Editing a minibinder against a lipocalin-like protein

The target is a lipocalin-like domain-containing protein from Cyclobacteriaceae.

Target sequence: MKRHTLLLGILIFSSIFTLQAQSLQENLLGKWKLTRDEGFEYVANSPEFMAGPQEEKDKFFDWMEEVHSKSYKNFYSLDSMTSTIVDRKEIIQEKSVWNVRKTDSVITWKIRFAPKVIQAKVIKITDQELILGYLNQDQTLGRFKTFYKKEETN

Starting binder: MKLFIKIFKIIIKMVLEDEDPEDSEPGEPLKRFINYIYDDDDDDDDDDDDIDEDEARLMLEALQYLLVYQGMGNDMIISMYAMVGRRLER

Folding the sequences together gives this model.
Amino acid sequence: MKRHTLLLGILIFSSIFTLQAQSLQENLLGKWKLTRDEGFEYVANSPEFMAGPQEEKDKFFDWMEEVHSKSYKNFYSLDSMTSTIVDRKEIIQEKSVWNVRKTDSVITWKIRFAPKVIQAKVIKITDQELILGYLNQDQTLGRFKTFYKKEETN
Amino acid sequence: MKLFIKIFKIIIKMVLEDEDPEDSEPGEPLKRFINYIYDDDDDDDDDDDDIDEDEARLMLEALQYLLVYQGMGNDMIISMYAMVGRRLER
């Protein structure tokens, strides 16, 4: 009786820890499509931009739409990702290594040609929504949030 | 590149307006790029694909500074960085 009760208690306790141990890395797995970027919005709403030539505005909005529709971050394994770059209507995928700092929920990865890693705090994550805030080198949060929606895998 | 210079001018204005009066100088990479884009040379280039190597390097340094030190990180700045960086692949 007491041995079976103790063994059952150990199994339940272990199961609870396993369920609570799902890592941020596991929650990030999958393909995340850019849906909103406050940096683009800041530029679009600035007086200087609104007063500019219509041709420049058209180019900016075309680029903004292209980035939103075609940009993604794909955390396809626990240490590897791809992201998209949209260049002159061309979609280019870049591979990189990513890591998570669990203490403050910060993702790090490197982009091509950059001598410094990029750091982004996970502000919100659900099974459908991801919000990042990029960090300065001094670990302060930057001014802009970026918003992503999880894409269905086929 | 003309579009990227416009975006830079808008972002630089925000950076300068947010600086404390006590410490209002931009960092050296940003100062160098500010001096470059406000130079009196007549830049009539309508093609954003052709960029001088020295211009690209200045722009990359400024973009990295905005991204890492000035709190301007977002996917727009990263996209600009990646596009300019691809021009330097020689």

All structures and outcomes here are computed predictions, not experimental measurements.

1. The I11M, M76F variant is likely to bind far less avidly than the starting design, which remains the incumbent. Binder Met76 lies in helix 4, against target Gly39, Phe40, Val43 and Trp63. Phenylalanine keeps the backbone hydrogen bond to target Asp37, but of those hydrophobic neighbours it holds only Phe40. Met11, in binder helix 1, settles against target Val43. A rigid ring may fit poorly where flexible methionine fits well, though the two edits cannot be separated.

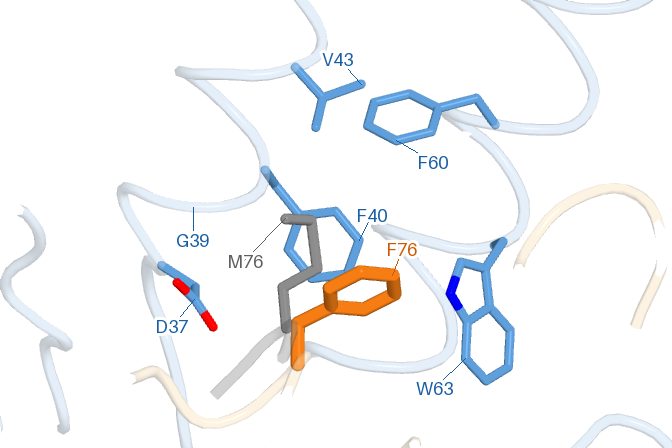
M76F, with the old side chain in gray, the new one in orange, and target residues including Phe40, Val43 and Trp63 in blue. Throughout, dashed lines are the polar contacts of just the one model drawn; a bond that most other predictions lack is treated as absent in the text.

2. Adding L3F, G71L, I78R and R86Y should make binding weaker. In a binder loop, Gly71 makes backbone hydrogen bonds to target Asn136 and Arg143; leucine loses these and merely rests against Asn136 and Gly142. Tyr86 gives up the salt bridge to target Asp87. Arg78 leaves target Tyr134 and pairs with Glu94, but comes near the like charge of Lys73. Phe3 adds contact with target Trp63. The lost polar bonds plausibly outweigh the gains.

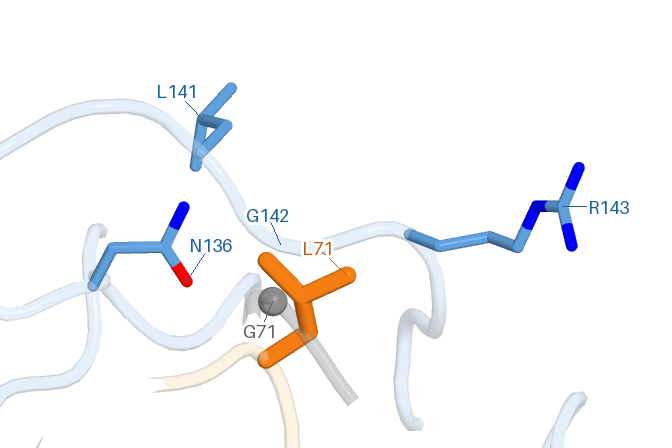
G71L beside target Asn136, Gly142 and Arg143.

3. After N74M and M76G, the binder is predicted to show a large loss in affinity. Loop residue 74 still lies against target Asp37 and Phe144. Glycine at 76, however, has no side chain to fill the space among target Phe40, Val43 and Trp63, and the bond to Asp37 goes too. Glycine also tends to destabilize helices, making it the likelier cause.

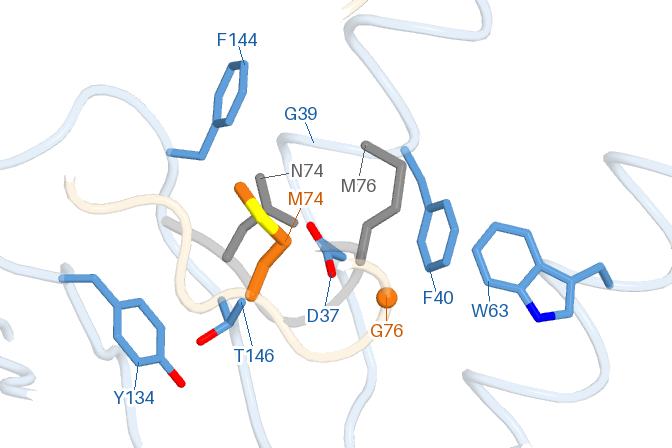
N74M and M76G near target Asp37, Phe40, Trp63 and Phe144.

4. The K2R, L67V variant is likely to bind about as well as the incumbent, which stays. Binder residue 2 contributes little contact as either lysine or arginine. In helix 3, shortening Leu67 to valine nearly removes its contact with target Ile118, suggesting that this contact carries little weight.

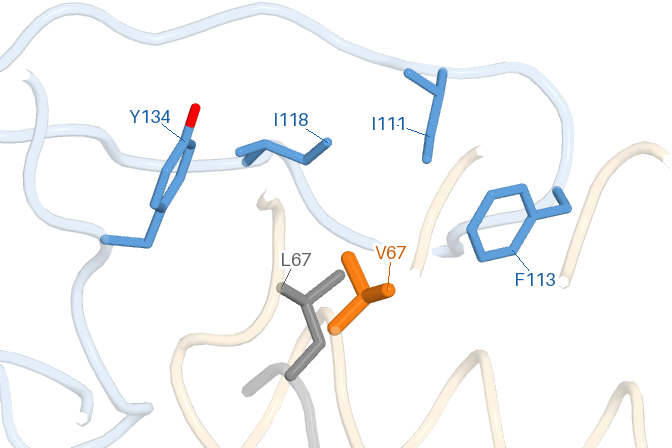
L67V near target Ile111, Phe113 and Ile118.

5. Adding I7Q and R86Q should weaken binding. Binder Ile7, in helix 1, nestles among target Val43, Phe60 and Trp63, whereas polar glutamine keeps only Phe60. In helix 4, Gln86 still meets target Ile92 but has no charge to pair with Asp87. Either loss could account for the result.

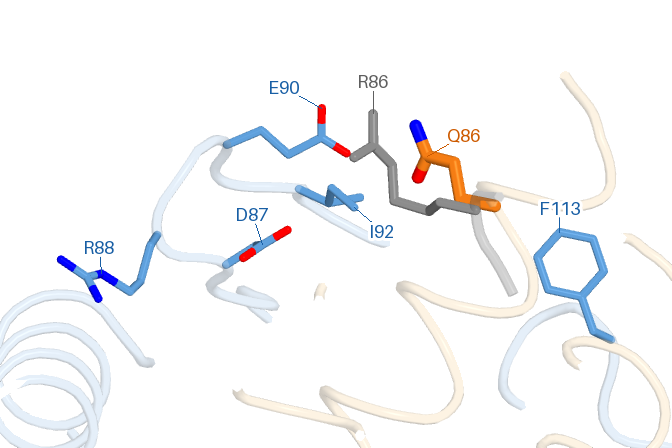
R86Q near target Asp87, Glu90 and Ile92.

6. After L67E and M72L, the binder is expected to lose affinity. Glu67 abandons target Ile118 and only grazes Lys116. Leu72 loses methionine's hold on target Arg143 and Phe144, and the neighbouring binder Gly71 loses its bond to Arg143. Since trial 4 tolerates loosening both the Ile118 contact and that bond, suspicion falls on the branched side chain at 72 or the new charge at 67.

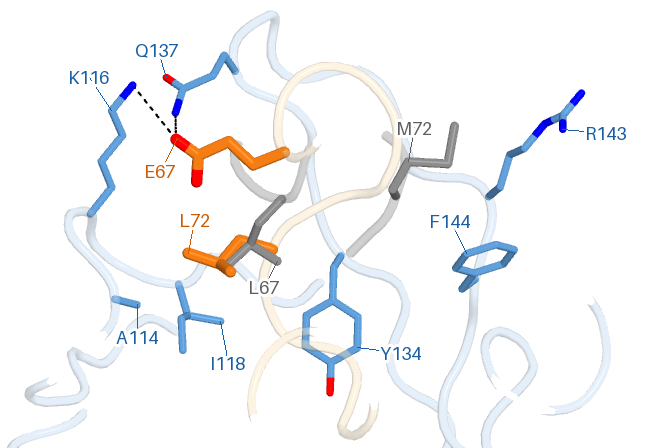
L67E and M72L near target Lys116, Ile118, Arg143 and Phe144.

7. The K2R, D75N, M76W, R86K variant is likely to bind much less avidly than the incumbent. Binder Asp75, at the start of helix 4, forms a salt bridge with target Lys73 and hydrogen bonds with Tyr134, Tyr148 and, through backbone, Asp37. Neutral asparagine retains only the Tyr148 bond. Bulky Trp76 keeps target Phe40 and Trp63 but loses Asp37, Gly39 and Val43. Lys86 switches from target Asp87 to Glu90, and Arg2 stays clear of the target. Disrupting the adjacent positions 75 and 76 probably costs most.

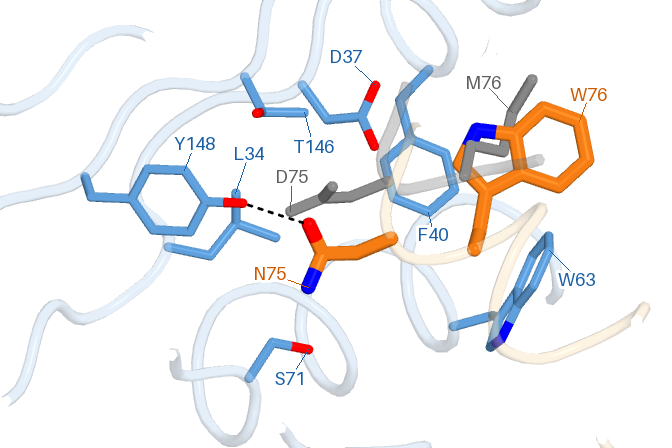
D75N and M76W near target Asp37, Phe40, Trp63 and Tyr148.

8. Adding I7T, M14G, Q64E and A82V should leave binding about the same, so none is kept. Thr7, branched like isoleucine, preserves the contacts with target Val43, Phe60 and Trp63, and Glu64 still meets target Pro115. Gly14 largely gives up target Tyr42, Arg143 and Phe144, while Val82 extends beyond target Ile85 to Glu94 and Ile111. Either these changes offset one another or each matters little.

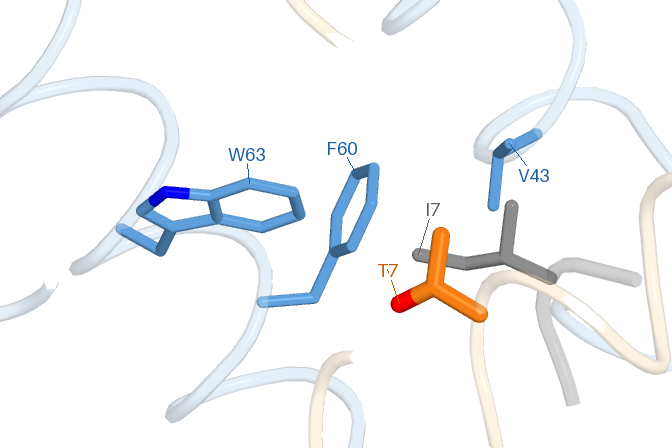
I7T against target Val43, Phe60 and Trp63.

9. After Q70A, M76R, M80T and E89D, the binder is predicted to suffer a large drop in affinity. Arg76 brings a charge into a hydrophobic site, touching target Phe40 and Val67 but losing Val43, Trp63 and the Asp37 bond. Thr80 also lets go of target Trp63, and the shorter Asp89 loses the salt bridge to target Arg112. Binder residue 70 only brushes the target either way. Stripping two methionines from Trp63 is a plausible main cause.

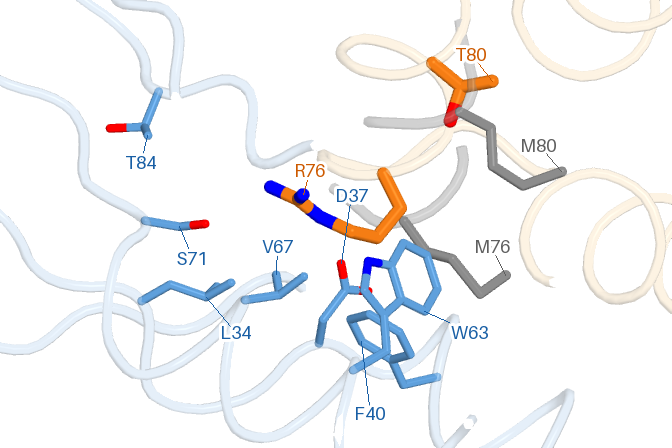
M76R and M80T near target Phe40, Trp63 and Val67.

10. The D18A, N74M, A82K, E89L variant is likely to bind about as avidly as the incumbent, which stays. Ala18 and Leu89 forfeit salt bridges to target Arg143 and Arg112, while Lys82 gains one with target Glu94. Met74 again keeps target Asp37 and Phe144. Its apparent harmlessness here points to M76G as the main problem in trial 3.

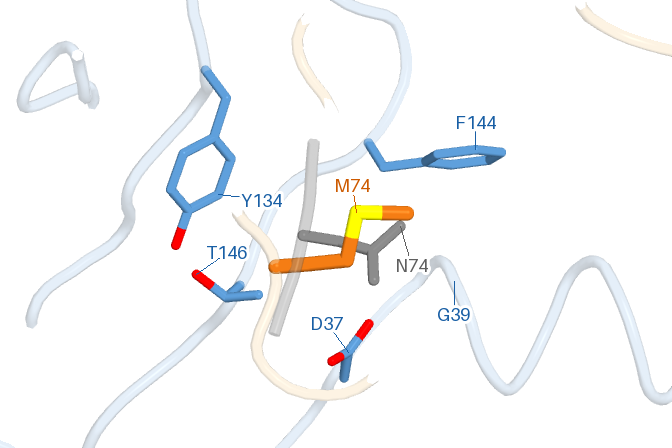
N74M beside target Asp37 and Phe144.

11. Adding V68N and S79N should make binding tighter, and this variant becomes the incumbent. In binder helix 3, Asn68 keeps valine's backbone bond and contact with target Gln137 and adds a further hydrogen bond to it. In helix 4, Ser79 has little contact, whereas the longer Asn79 hydrogen-bonds to the backbone of target Val86. Both amides find polar partners without sacrificing a substantial contact, which may explain the gain, although neither is tested alone.

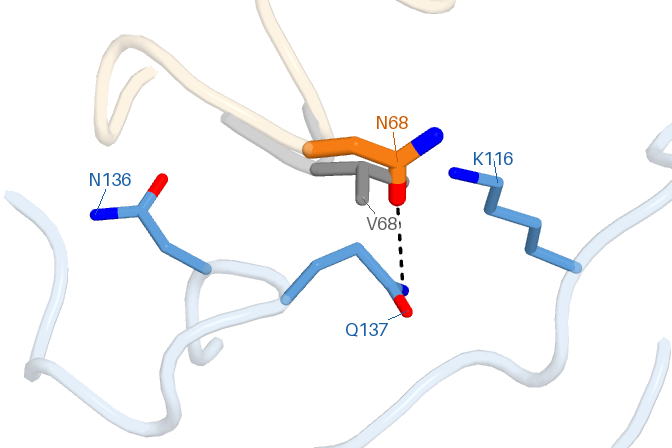
V68N near target Lys116, Asn136 and Gln137.

12. After I7V, K13E, N74E and M83E, the binder is expected to have lower affinity than the new incumbent. Glu13 turns a salt bridge with target Glu48 into a like-charge encounter. Glu83 pairs with target Arg88 but sits near acidic Asp87, and Glu74 lies against target Asp37. Val7 stays in the hydrophobic patch, exchanging target Phe49 for Trp63. Repulsion between acids is the most natural reading.

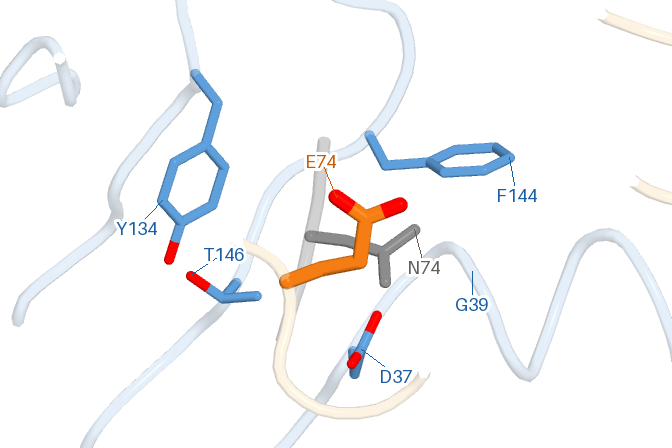
N74E beside target Asp37 and Phe144.

13. The I7Y, M83Q variant is likely to bind about as well as the incumbent and is not kept. Tyr7 trades target Val43 and Phe49 for Trp63, stays against Phe60, and hydrogen-bonds to the backbone of Glu56 and Phe60. Gln83 remains beside target Asp87 and bonds to the backbone of Val86. Extra hydrogen bonds need not help, perhaps because polar groups must shed water to form them.

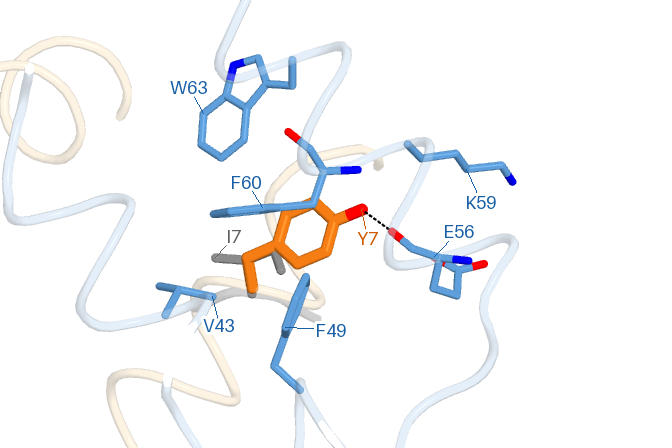
I7Y among target Val43, Glu56, Phe60 and Trp63.

14. Adding Y69Q, M76S, Y81E and E89D should make binding weaker. Small, polar Ser76 keeps target Phe40 and the backbone bond to Asp37, but loses Gly39, Val43 and Trp63. Glu81 surrenders tyrosine's contacts with target Ile111, Phe113 and Ala114, including a hydrogen bond to the Phe113 backbone. Gln69 loses a bond to target Lys116, and Asp89 detaches from the target. Every edit removes something, so the cost may be shared.

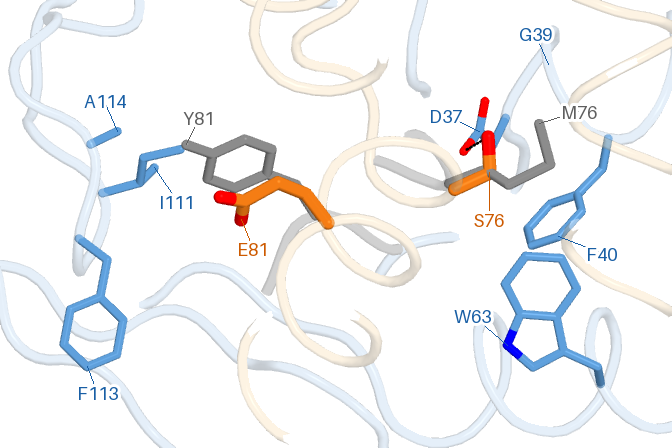
M76S and Y81E near target Phe40, Trp63, Ile111 and Phe113.

15. After G71T, M72I, G73T and N74I, the binder is predicted to lose a great deal of affinity. Thr71 loses the backbone bonds to target Asn136 and Arg143, and Ile72 leaves target Tyr42, Arg143 and Phe144. Thr73 gains target Tyr134, while Ile74 keeps Phe144 but not Asp37. Glycine permits backbone angles that these branched residues resist, so the loop probably can no longer follow the target's surface.

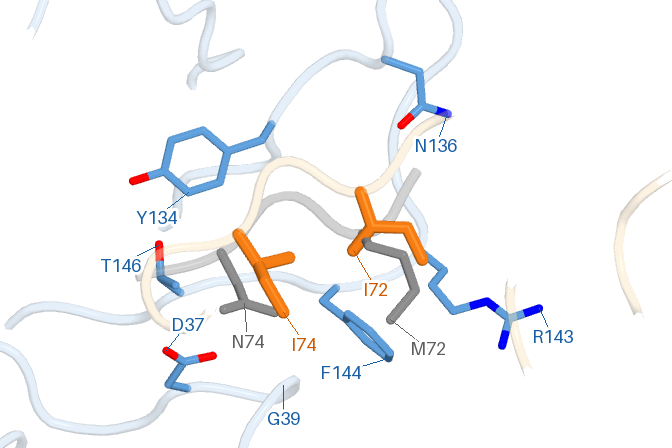
N74I and M72I near target Asp37, Asn136, Arg143 and Phe144.

16. The M14G, D40N, M72P, N74S variant is likely to bind far less avidly than the incumbent. Pro72 exchanges target Tyr42, Arg143 and Phe144 for Tyr134. Ser74 keeps target Phe144 and hydrogen-bonds to Asp37. Gly14 loses target Tyr42 and Ser46 but makes a backbone bond to Arg143, and binder residue 40 stays off the interface. Because M14G is tolerated in trial 8, the loop is the stronger suspect, particularly its rigid proline.

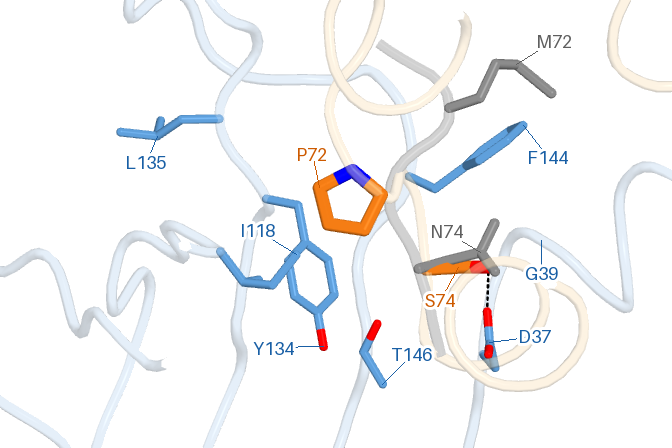
N74S and M72P near target Asp37, Tyr134 and Phe144.

17. Adding F4V, N35D, N68D and N79S should make little difference to binding, and the incumbent stays. Val4 still touches target Trp63, and binder residue 35 has no lasting contact. Asp68 trades a hydrogen bond to target Gln137 for a salt bridge with Lys116, while keeping its backbone bond. Ser79 loses target Val86. Either the salt bridge compensates, or position 68 supplies most of the gain in trial 11.

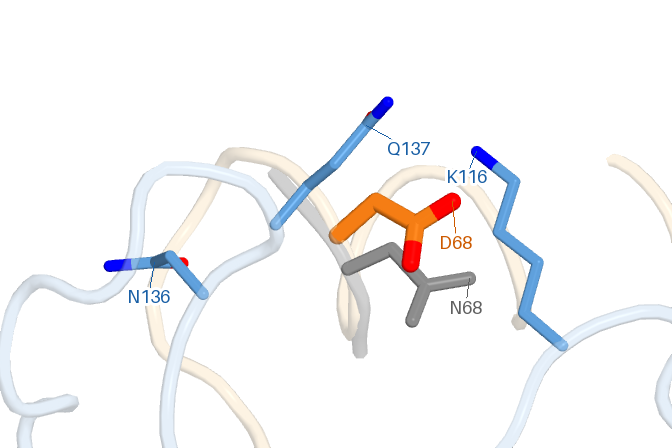
N68D near target Lys116 and Gln137.

18. After F33M, Y81R, M83R and G85V, the binder is predicted to gain affinity, and the variant becomes the incumbent. Arg83 forms a salt bridge with target Asp87, despite nearby Arg88. Arg81 preserves the hydrogen bond to the backbone of target Phe113 and shifts its packing to Pro115. Val85 rests against Phe113, which glycine scarcely reaches, and binder residue 33 remains away from the target. The three helix 4 edits are plausible contributors, but none is isolated.

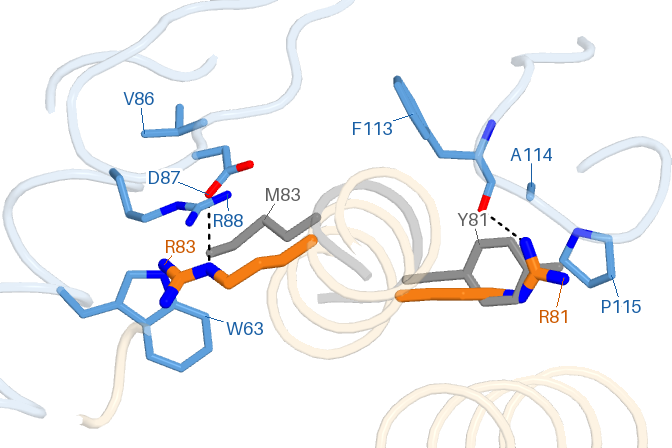
Y81R and M83R near target Asp87, Arg88, Phe113 and Pro115.

The best design overall comes from trial 18 and carries F33M, V68N, S79N, Y81R, M83R and G85V. Its interface is modelled with confidence, and it is predicted to bind far better than the starting design.

Final binder: MKLFIKIFKIIIKMVLEDEDPEDSEPGEPLKRMINYIYDDDDDDDDDDDDIDEDEARLMLEALQYLLNYQGMGNDMIINMRARVVRRLER

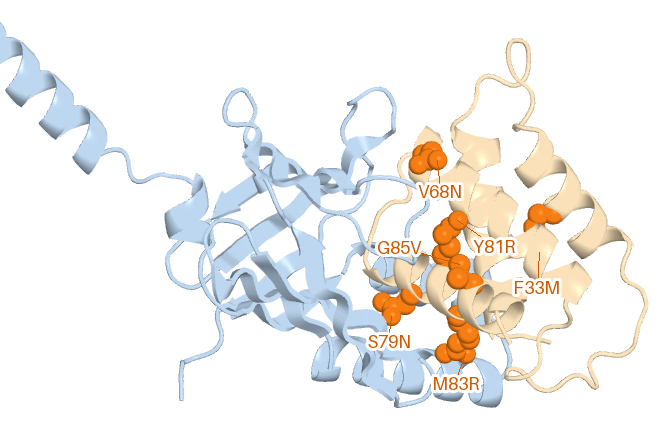
The final complex, with the target in pale blue, the binder in pale orange, and side chains that differ from the start as orange spheres.

The predictions favor a flexible hydrophobic side chain at binder position 76, filling the space among target Phe40, Val43 and Trp63. Every variant that replaces this methionine, whether with an aromatic, small or charged residue, fares worse. They also favor keeping binder Gly71 for its backbone bonds, Met72 against target Arg143 and Phe144, and Asp75 between target Lys73, Tyr134 and Tyr148. These assignments are inferences, since edits always come in groups.

Around that core, the predictions favor asparagine or aspartate at binder position 68 beside target Gln137, arginines at 83 and 86 facing target Asp87, a long hydrogen-bond donor at 81, and a nonpolar residue at 85 against target Phe113. Binder position 7 tolerates some variety, apparently provided it covers enough of the patch around target Phe60 and Trp63. The changes to avoid are replacing Met76, crowding or stiffening the binder loop at 71 to 73, and placing acids opposite target Glu48 or Asp87.